The starting design is a 92-residue minibinder whose four helices lie against a flavodoxin-like domain-containing protein from the Terrabacteria group. All structures and binding outcomes here come from computation, and none has been measured.

Target: MKSLVLYRSQYGSTEQYAHWIGEELAAETDSFDNLKKYDFDDYDLIVVGEGVYAGQMKAAKRLAPLVEQYPDKRFIFFIVGIADMEDQENREKLYADLAKAMGPAVERVKVFFLRGVLDYAKMGLKHKTMMWLLVKYLQRKPEEELPKDADQLIATYGGRVSFMDKNSIEPLVRYAKGESAE

Starting design: QTLEGDAERIDWGGPPRSVMRQFVEVIAAHLQRQIDASEDEALVAELKREYAQLAANYPKYMAIVDRLVAAGKSPAAVMFSAVLQIIPMESP

Predicted structure:
């Protein structure tokens, strides 16, 4: 199986996941900006990853006509965000955004959800203040009422909060290799 | 008149819609105070851009909160999830 991994990343986490996936699949891995270098006919599986920023899914939107143009190829899309991906509401929101970007083509794409990074150094004052207020809100709640990862968010306040988990790519890799095809 | 003073006056036990509205009010006031205090034209321009984005996106913030409330999430889960959705939405 010959695989291609393309990513659109502004903060590095999507790129890192793409390289980890590419290593597991022995795939050529590149930025989605270099899409024109590749002929999808040369590959059996195309994997595309994109981080959710500015409410835009530019790589997904560009991929949709290619999914339709290559009906005999397999497509995987992975979405990188900071929300808890074990929460069905968060996955449904992200899937709806993807479906809006891709239209009917989304039904031919296998979708995975991965967690990225929150970096205070890249925040303006609005977001820094919003995070400060959130931390104060959470600190006023009894510990048993706190959502998963609240303690981590509070403990790493002001720095770089990584929710990345290399092991979270394993379902994608197994699916790509046909180990969980059903 | 200060960020901490404004934050102390938040009704922290209110429903998530009310808490988010007060977050936005506190942030807007904080941005405005920084705009008023600064002589750095580049910083003032950036802060004004952030203020405008806050105002323009307020209906989206409320929609996110409303959807999470309708999903039956606890108030803490609503606020946690809403902020973690808002920040990437507005990041460059």
């Amino acid at each position: 199986m010959k695989s291609l991994v393309l990513y659109r990343s502004q903060y590095g986490s999507t790129e890192q996941y793409a390289h980890w996936i590419g290593e597991e699949l022995a795939a050529e891995t590149d930025s989605f900006d270099n899409l024109k270098k590749y002929d999808f006919d040369d590959y059996d599986l195309i994997v595309v990853g994109e981080g959710v920023y500015a409410g835009q899914m530019k790589a997904a939107k560009r991929l949709a006509p290619l999914v339709e143009q290559y009906p005999d190829k397999r497509f995987i899309f992975f979405i990188v965000g900071i929300a808890d991906m074990e929460d069905q509401e968060n996955r449904e929101k992200l899937y709806a955004d993807l479906a809006k970007a891709m239209g009917p083509a989304v039904e031919r794409v296998k979708v995975f959800f991965l967690r990225g990074v929150l970096d205070y150094a890249k925040m303006g004052l609005k977001h820094k203040t919003m995070m400060w207020l959130l931390v104060k809100y959470l600190q006023r709640k009894p510990e048993e009422e706190l959502p998963k990862d609240a303690d981590q968010l509070i403990a790493t306040y002001g720095g770089r909060v990584s929710f990345m988990d290399k092991n979270s790519i394993e379902p994608l890799v197994r699916y790509a290799k046909g180990e969980s095809a059903e | 008149q200060t960020l901490e003073g404004d934050a102390e006056r938040i009704d922290w036990g209110g429903p998530p819609r009310s808490v988010m509205r007060q977050f936005v009010e506190v942030i807007a006031a904080h941005l405005q105070r920084q705009i008023d205090a600064s002589e750095d034209e580049a910083l003032v321009a950036e802060l004004k851009r952030e203020y405008a984005q806050l105002a323009a996106n307020y209906p989206k913030y409320m929609a996110i909160v409303d959807r999470l409330v309708a999903a039956g999430k606890s108030p803490a889960a609503v606020m946690f999830s809403a902020v973690l959705q808002i920040i990437p939405m507005e990041s460059p």

Much of the binder gathers around the target helix running from Leu125 to Arg140. The binder's fourth helix and tail also reach the target loops that carry Tyr11, Ala54 and Ile82. Each variant is made from, and compared with, the best design so far, called the working design.

## Variant 1: W12F and V83I

What happens with a smaller ring in a binder loop, W12F, and a larger branched side chain in helix 4, V83I?

Prediction: Computed affinity is about the same. Phe12 rests on target Lys136, Tyr137 and Arg140 as tryptophan does, and Ile83 keeps valine's contacts with target Met130 and Leu134. The start remains the working design.

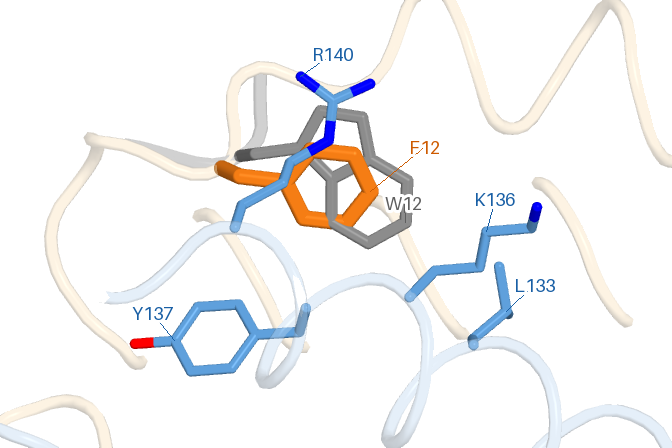
W12F beside target Leu133, Lys136, Tyr137 and Arg140, with the old side chain gray, the new one orange and target residues blue. Here and below, any dashes link polar atoms that lie close in one sampled model; the discussion ignores those that don't recur across predictions.

## Variant 2: E50Q

Does removing a negative charge from helix 3 with E50Q matter?

Prediction: This variant is expected to be a stronger binder and becomes the working design. Like glutamate, Gln50 hydrogen-bonds to the backbone of target Leu125 and Lys126, so its own contacts do not explain the gain. Farther away, binder Pro88 and Met89 gain backbone hydrogen bonds with target Gly55, which may contribute.

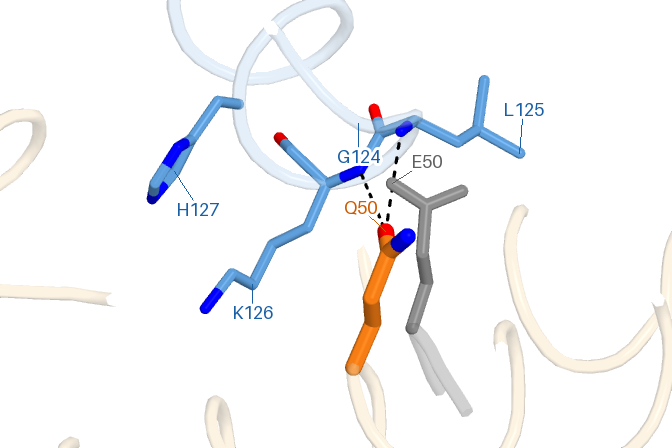
E50Q with target Gly124, Leu125, Lys126 and His127.

## Variant 3: W12F and P88D

What if W12F is paired with P88D, near the end of helix 4?

Prediction: The pair is predicted to stabilize the complex, and both substitutions are carried forward. Phe12 again keeps tryptophan's partners. Pro88 makes backbone hydrogen bonds with target Ala54 and Gly55, whereas Asp88 bonds to the backbone of target Ile82 and Ala83. A carboxylate suits the exposed backbone NH groups of a loop, a plausible reason for the gain, although P88D is never tested alone.

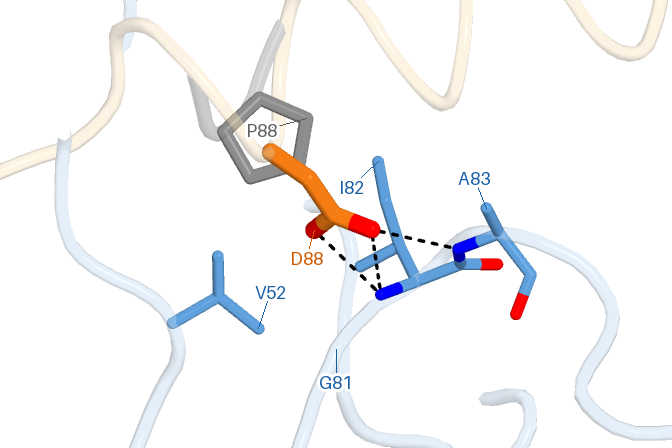
P88D with target Val52, Gly81, Ile82 and Ala83.

## Variant 4: V19L and V26A

How does helix 2 respond when V19L adds bulk and V26A removes it?

Prediction: Modelled binding hardly changes, and neither substitution is kept. Leu19 takes over valine's contact with target Tyr137, while Ala26 nearly loses touch with target Leu133. Binder Phe23 and Ile27 also cover that leucine, which may cushion the loss.

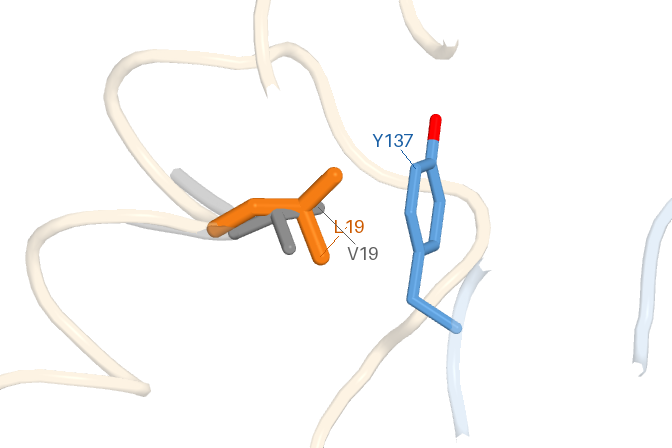
V19L beside target Tyr137.

## Variant 5: R67Q and M79L

What follows from removing a charge with R67Q and adding a branch with M79L?

Prediction: The variant performs on a par with the working design in silico and is set aside. Arg67 only grazes target Glu89 and Lys93 at this stage, so there is probably little to lose. Leu79 lies against target Tyr137 just as methionine does.

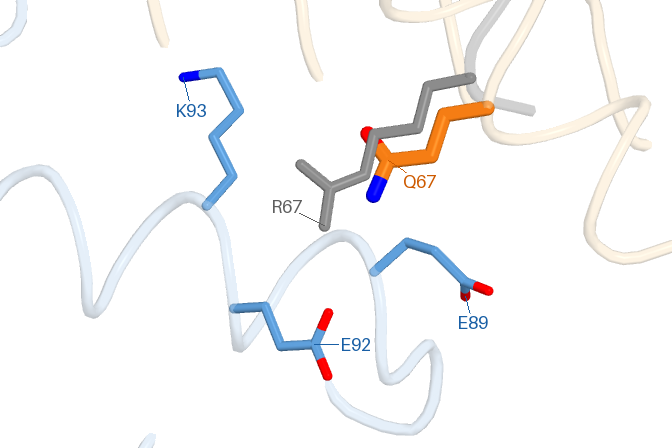
R67Q with target Glu89, Glu92 and Lys93.

## Variant 6: V19W and K73R

Do the larger side chains of V19W and K73R make a difference?

Prediction: Expected affinity stays level, so the working design stands. Trp19 meets the same target Tyr137 as valine, and Arg73 preserves lysine's salt bridge to target Asp87. The added bulk finds no new partner.

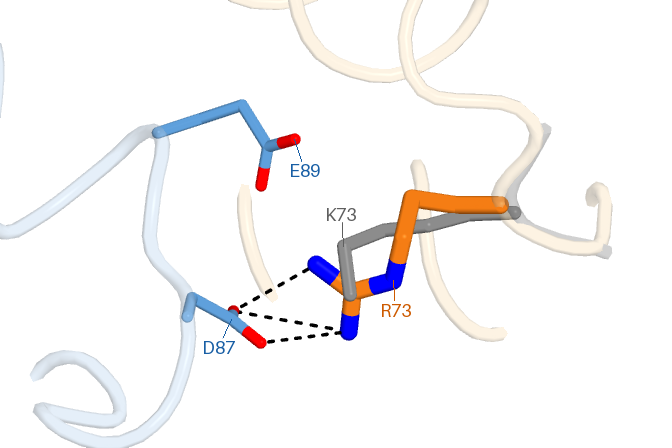
K73R with target Asp87 and Glu89.

## Variant 7: V83Y and I87H

What do two polar rings, V83Y and I87H, do in helix 4?

Prediction: The complex is predicted to be about as stable as before, and neither is retained. Tyr83 adds a hydrogen bond to the backbone of target His127 and a contact with target Met131. His87 gives up isoleucine's contacts with those same residues, so gain and loss may cancel.

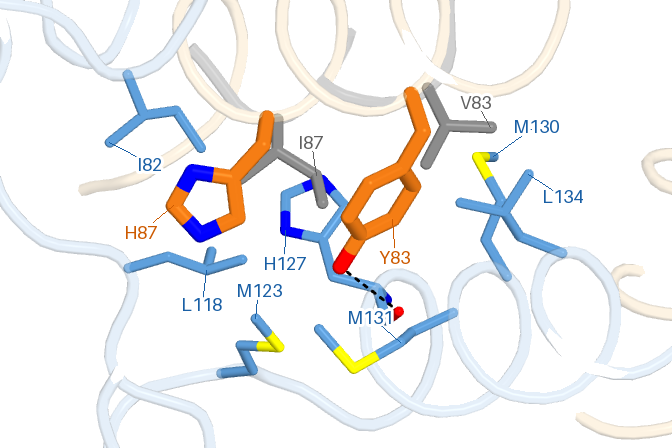
V83Y and I87H among target Ile82, Leu118, Met123, His127, Met130, Met131 and Leu134.

## Variant 8: M79L and M89E

Suppose two methionines are replaced, through M79L and M89E: what changes?

Prediction: Computed binding is much the same, and both methionines stay. Leu79 again touches target Tyr137. Glu89 keeps the backbone hydrogen bond to target Ala54 and adds a salt bridge to target Lys93, but repulsion from nearby target Asp97 may offset that attraction.

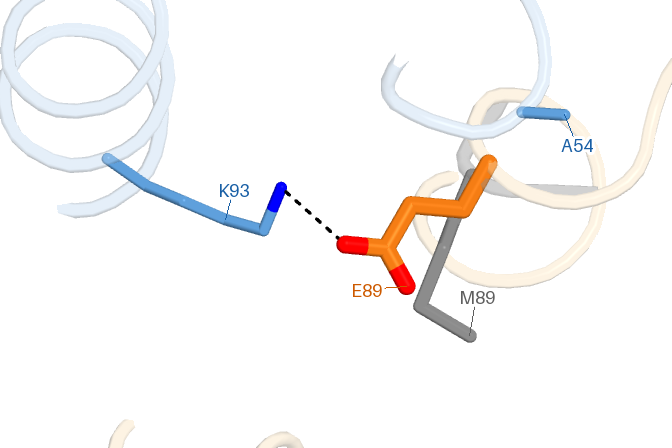
M89E with target Ala54 and Lys93.

## Variant 9: F80V and S91R

What comes of a smaller side chain in helix 4, F80V, and a longer one in the tail, S91R?

Prediction: The variant outperforms the working design in silico, and both substitutions are carried forward. Val80 retains target Leu138 and Pro147 but loses phenylalanine's reach to Asp149, Ala150 and Leu153, while binder Ala76 and Ala77 settle against target Pro147.

Ser91 only brushes the target. Arg91 lies against target Tyr11 and hydrogen-bonds to the backbones of target Val117 and Ala54, the latter in place of binder Met89. Either a better anchored tail or a closer fit of helix 4 could account for the gain.

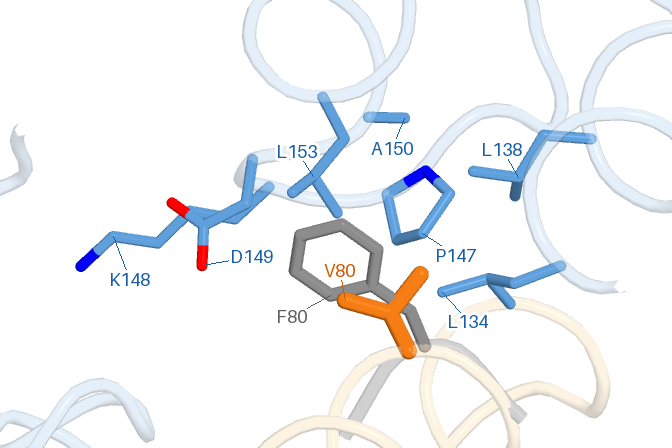
F80V with target Leu134, Leu138, Pro147, Lys148, Asp149, Ala150 and Leu153.

## Variant 10: Q50E and P92N

What if Q50E restores the original glutamate while P92N changes the last residue?

Prediction: Modelled affinity is essentially unchanged, and the working design stands. Position 50 keeps its contacts, and Asn92 bonds to target Tyr11 through its backbone, as proline does. Glutamine's earlier advantage may therefore depend on the surrounding sequence, or be masked here by P92N.

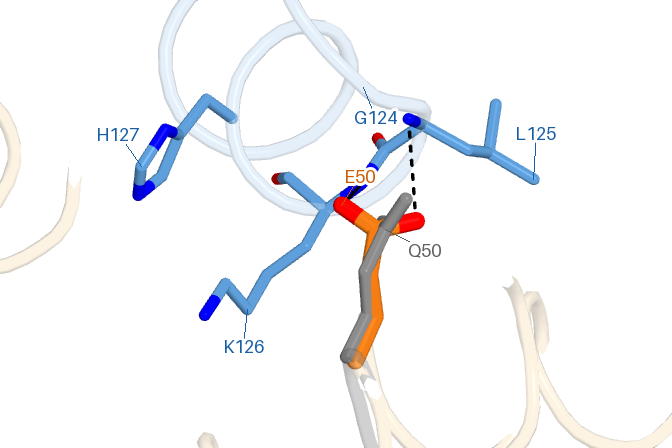
Q50E with target Gly124, Leu125, Lys126 and His127.

## Variant 11: L47F and M79E

How do a ring in helix 3, L47F, and an acid in helix 4, M79E, fare together?

Prediction: They make little difference in silico and are not adopted. Phe47 keeps leucine's contact with target Leu125. Glu79 still leans on target Tyr137, suggesting that this contact does not require a fully hydrophobic side chain.

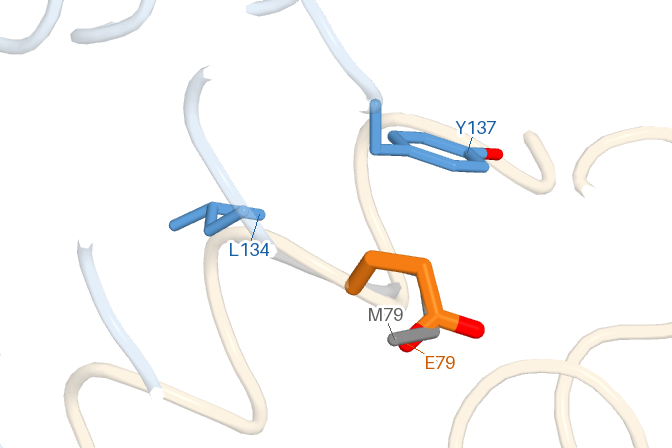
M79E with target Leu134 and Tyr137.

## Variant 12: Q53E

What does Q53E do by placing a negative charge beside target Lys126?

Prediction: The variant is expected to bind about equally well, and Gln53 stays. Its hydrogen bond to the lysine becomes a salt bridge with glutamate. The cost of drawing a charge away from water may consume the extra attraction.

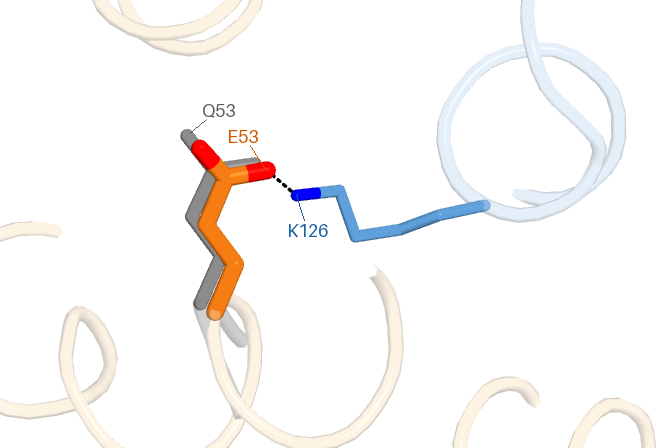
Q53E beside target Lys126.

## Variant 13: R67N

Binder Arg67 now forms a salt bridge with target Glu89, so what is the effect of R67N?

Prediction: Computed stability holds steady, and the working design keeps arginine. The short, neutral Asn67 loses the bridge and scarcely reaches the glutamate, which suggests that this ion pair contributes little.

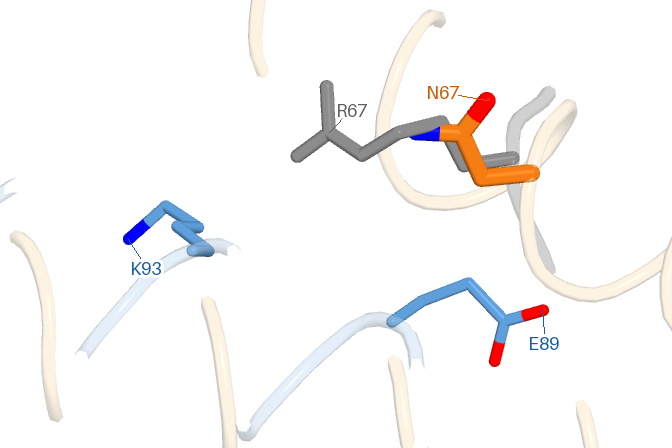
R67N with target Glu89 and Lys93.

## Variant 14: L3V and M89I

Do L3V and M89I, at opposite ends of the binder, shift the balance?

Prediction: Modelled binding is similar, and neither is kept. Val3 loses leucine's contact with target Thr129 but holds on to Trp132. Position 89 only skims the target as either methionine or isoleucine.

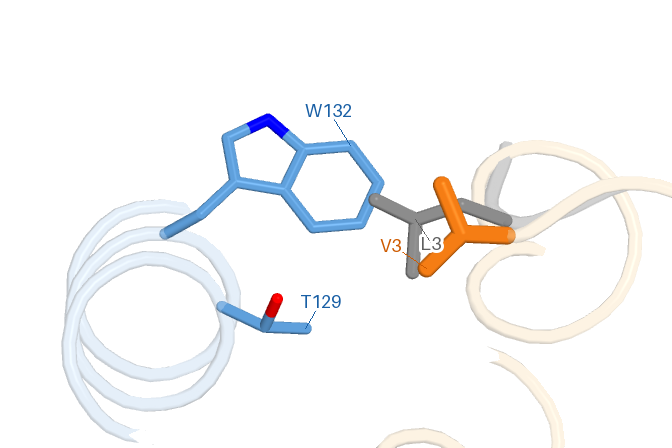
L3V with target Thr129 and Trp132.

## Variant 15: L47R and L54I

What happens when L47R and L54I replace two leucines in helix 3?

Prediction: Expected affinity is about the same, and the leucines stay. Arg47 still touches target Leu125, presumably through its hydrocarbon stem, and Ile54 still touches target Lys126. Contacts lost elsewhere, including binder Tyr61 with target Met130, carry no evident cost.

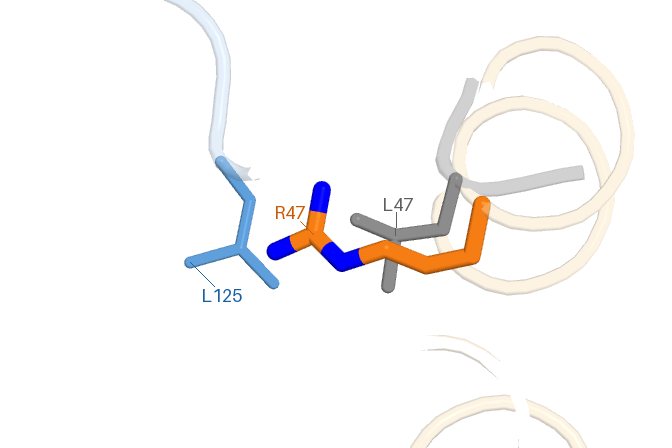
L47R beside target Leu125.

## The final design and what the target favors

The best design overall is variant 9, which carries W12F, E50Q, F80V, P88D and S91R. Its predicted affinity is far higher than that of the start, and its interface is modelled with confidence.

Final design: QTLEGDAERIDFGGPPRSVMRQFVEVIAAHLQRQIDASEDEALVAELKRQYAQLAANYPKYMAIVDRLVAAGKSPAAVMVSAVLQIIDMERP

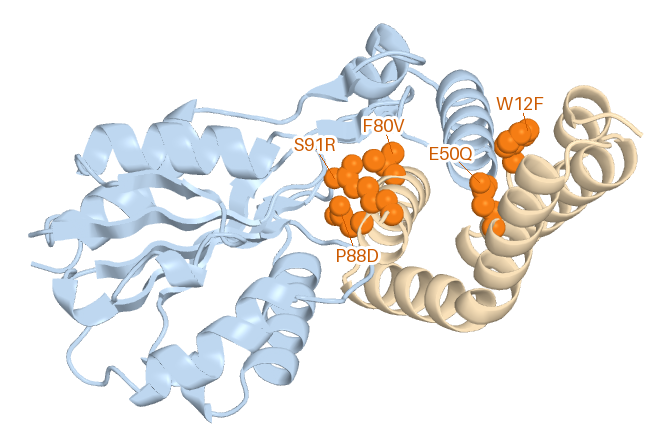
The final complex, with the target pale blue, the binder pale orange and side chains that differ from the start as orange spheres.

The predictions favor a largely hydrophobic face against the target helix from Leu125 to Arg140. Binder Phe23, Ile27, Val80, Val83 and Ile87 supply much of it, with an aromatic ring at position 12, although positions 23 and 27 are never varied. Gln50 caps the start of that helix through backbone hydrogen bonds, which glutamate can also make.

At the target's loops, the favored designs use polar side chains that reach backbone: binder Asp88 at target Ile82 and Ala83, and binder Arg91 at target Val117. Each arrives with a second substitution, so its individual worth is an inference.

No variant is predicted to plainly impair binding, so the things to avoid are unproductive ones. The predictions show no reward for extra bulk at binder positions 19 and 47, new salt bridges from positions 53 and 89, or polar rings at 83 and 87 that trade one contact for another.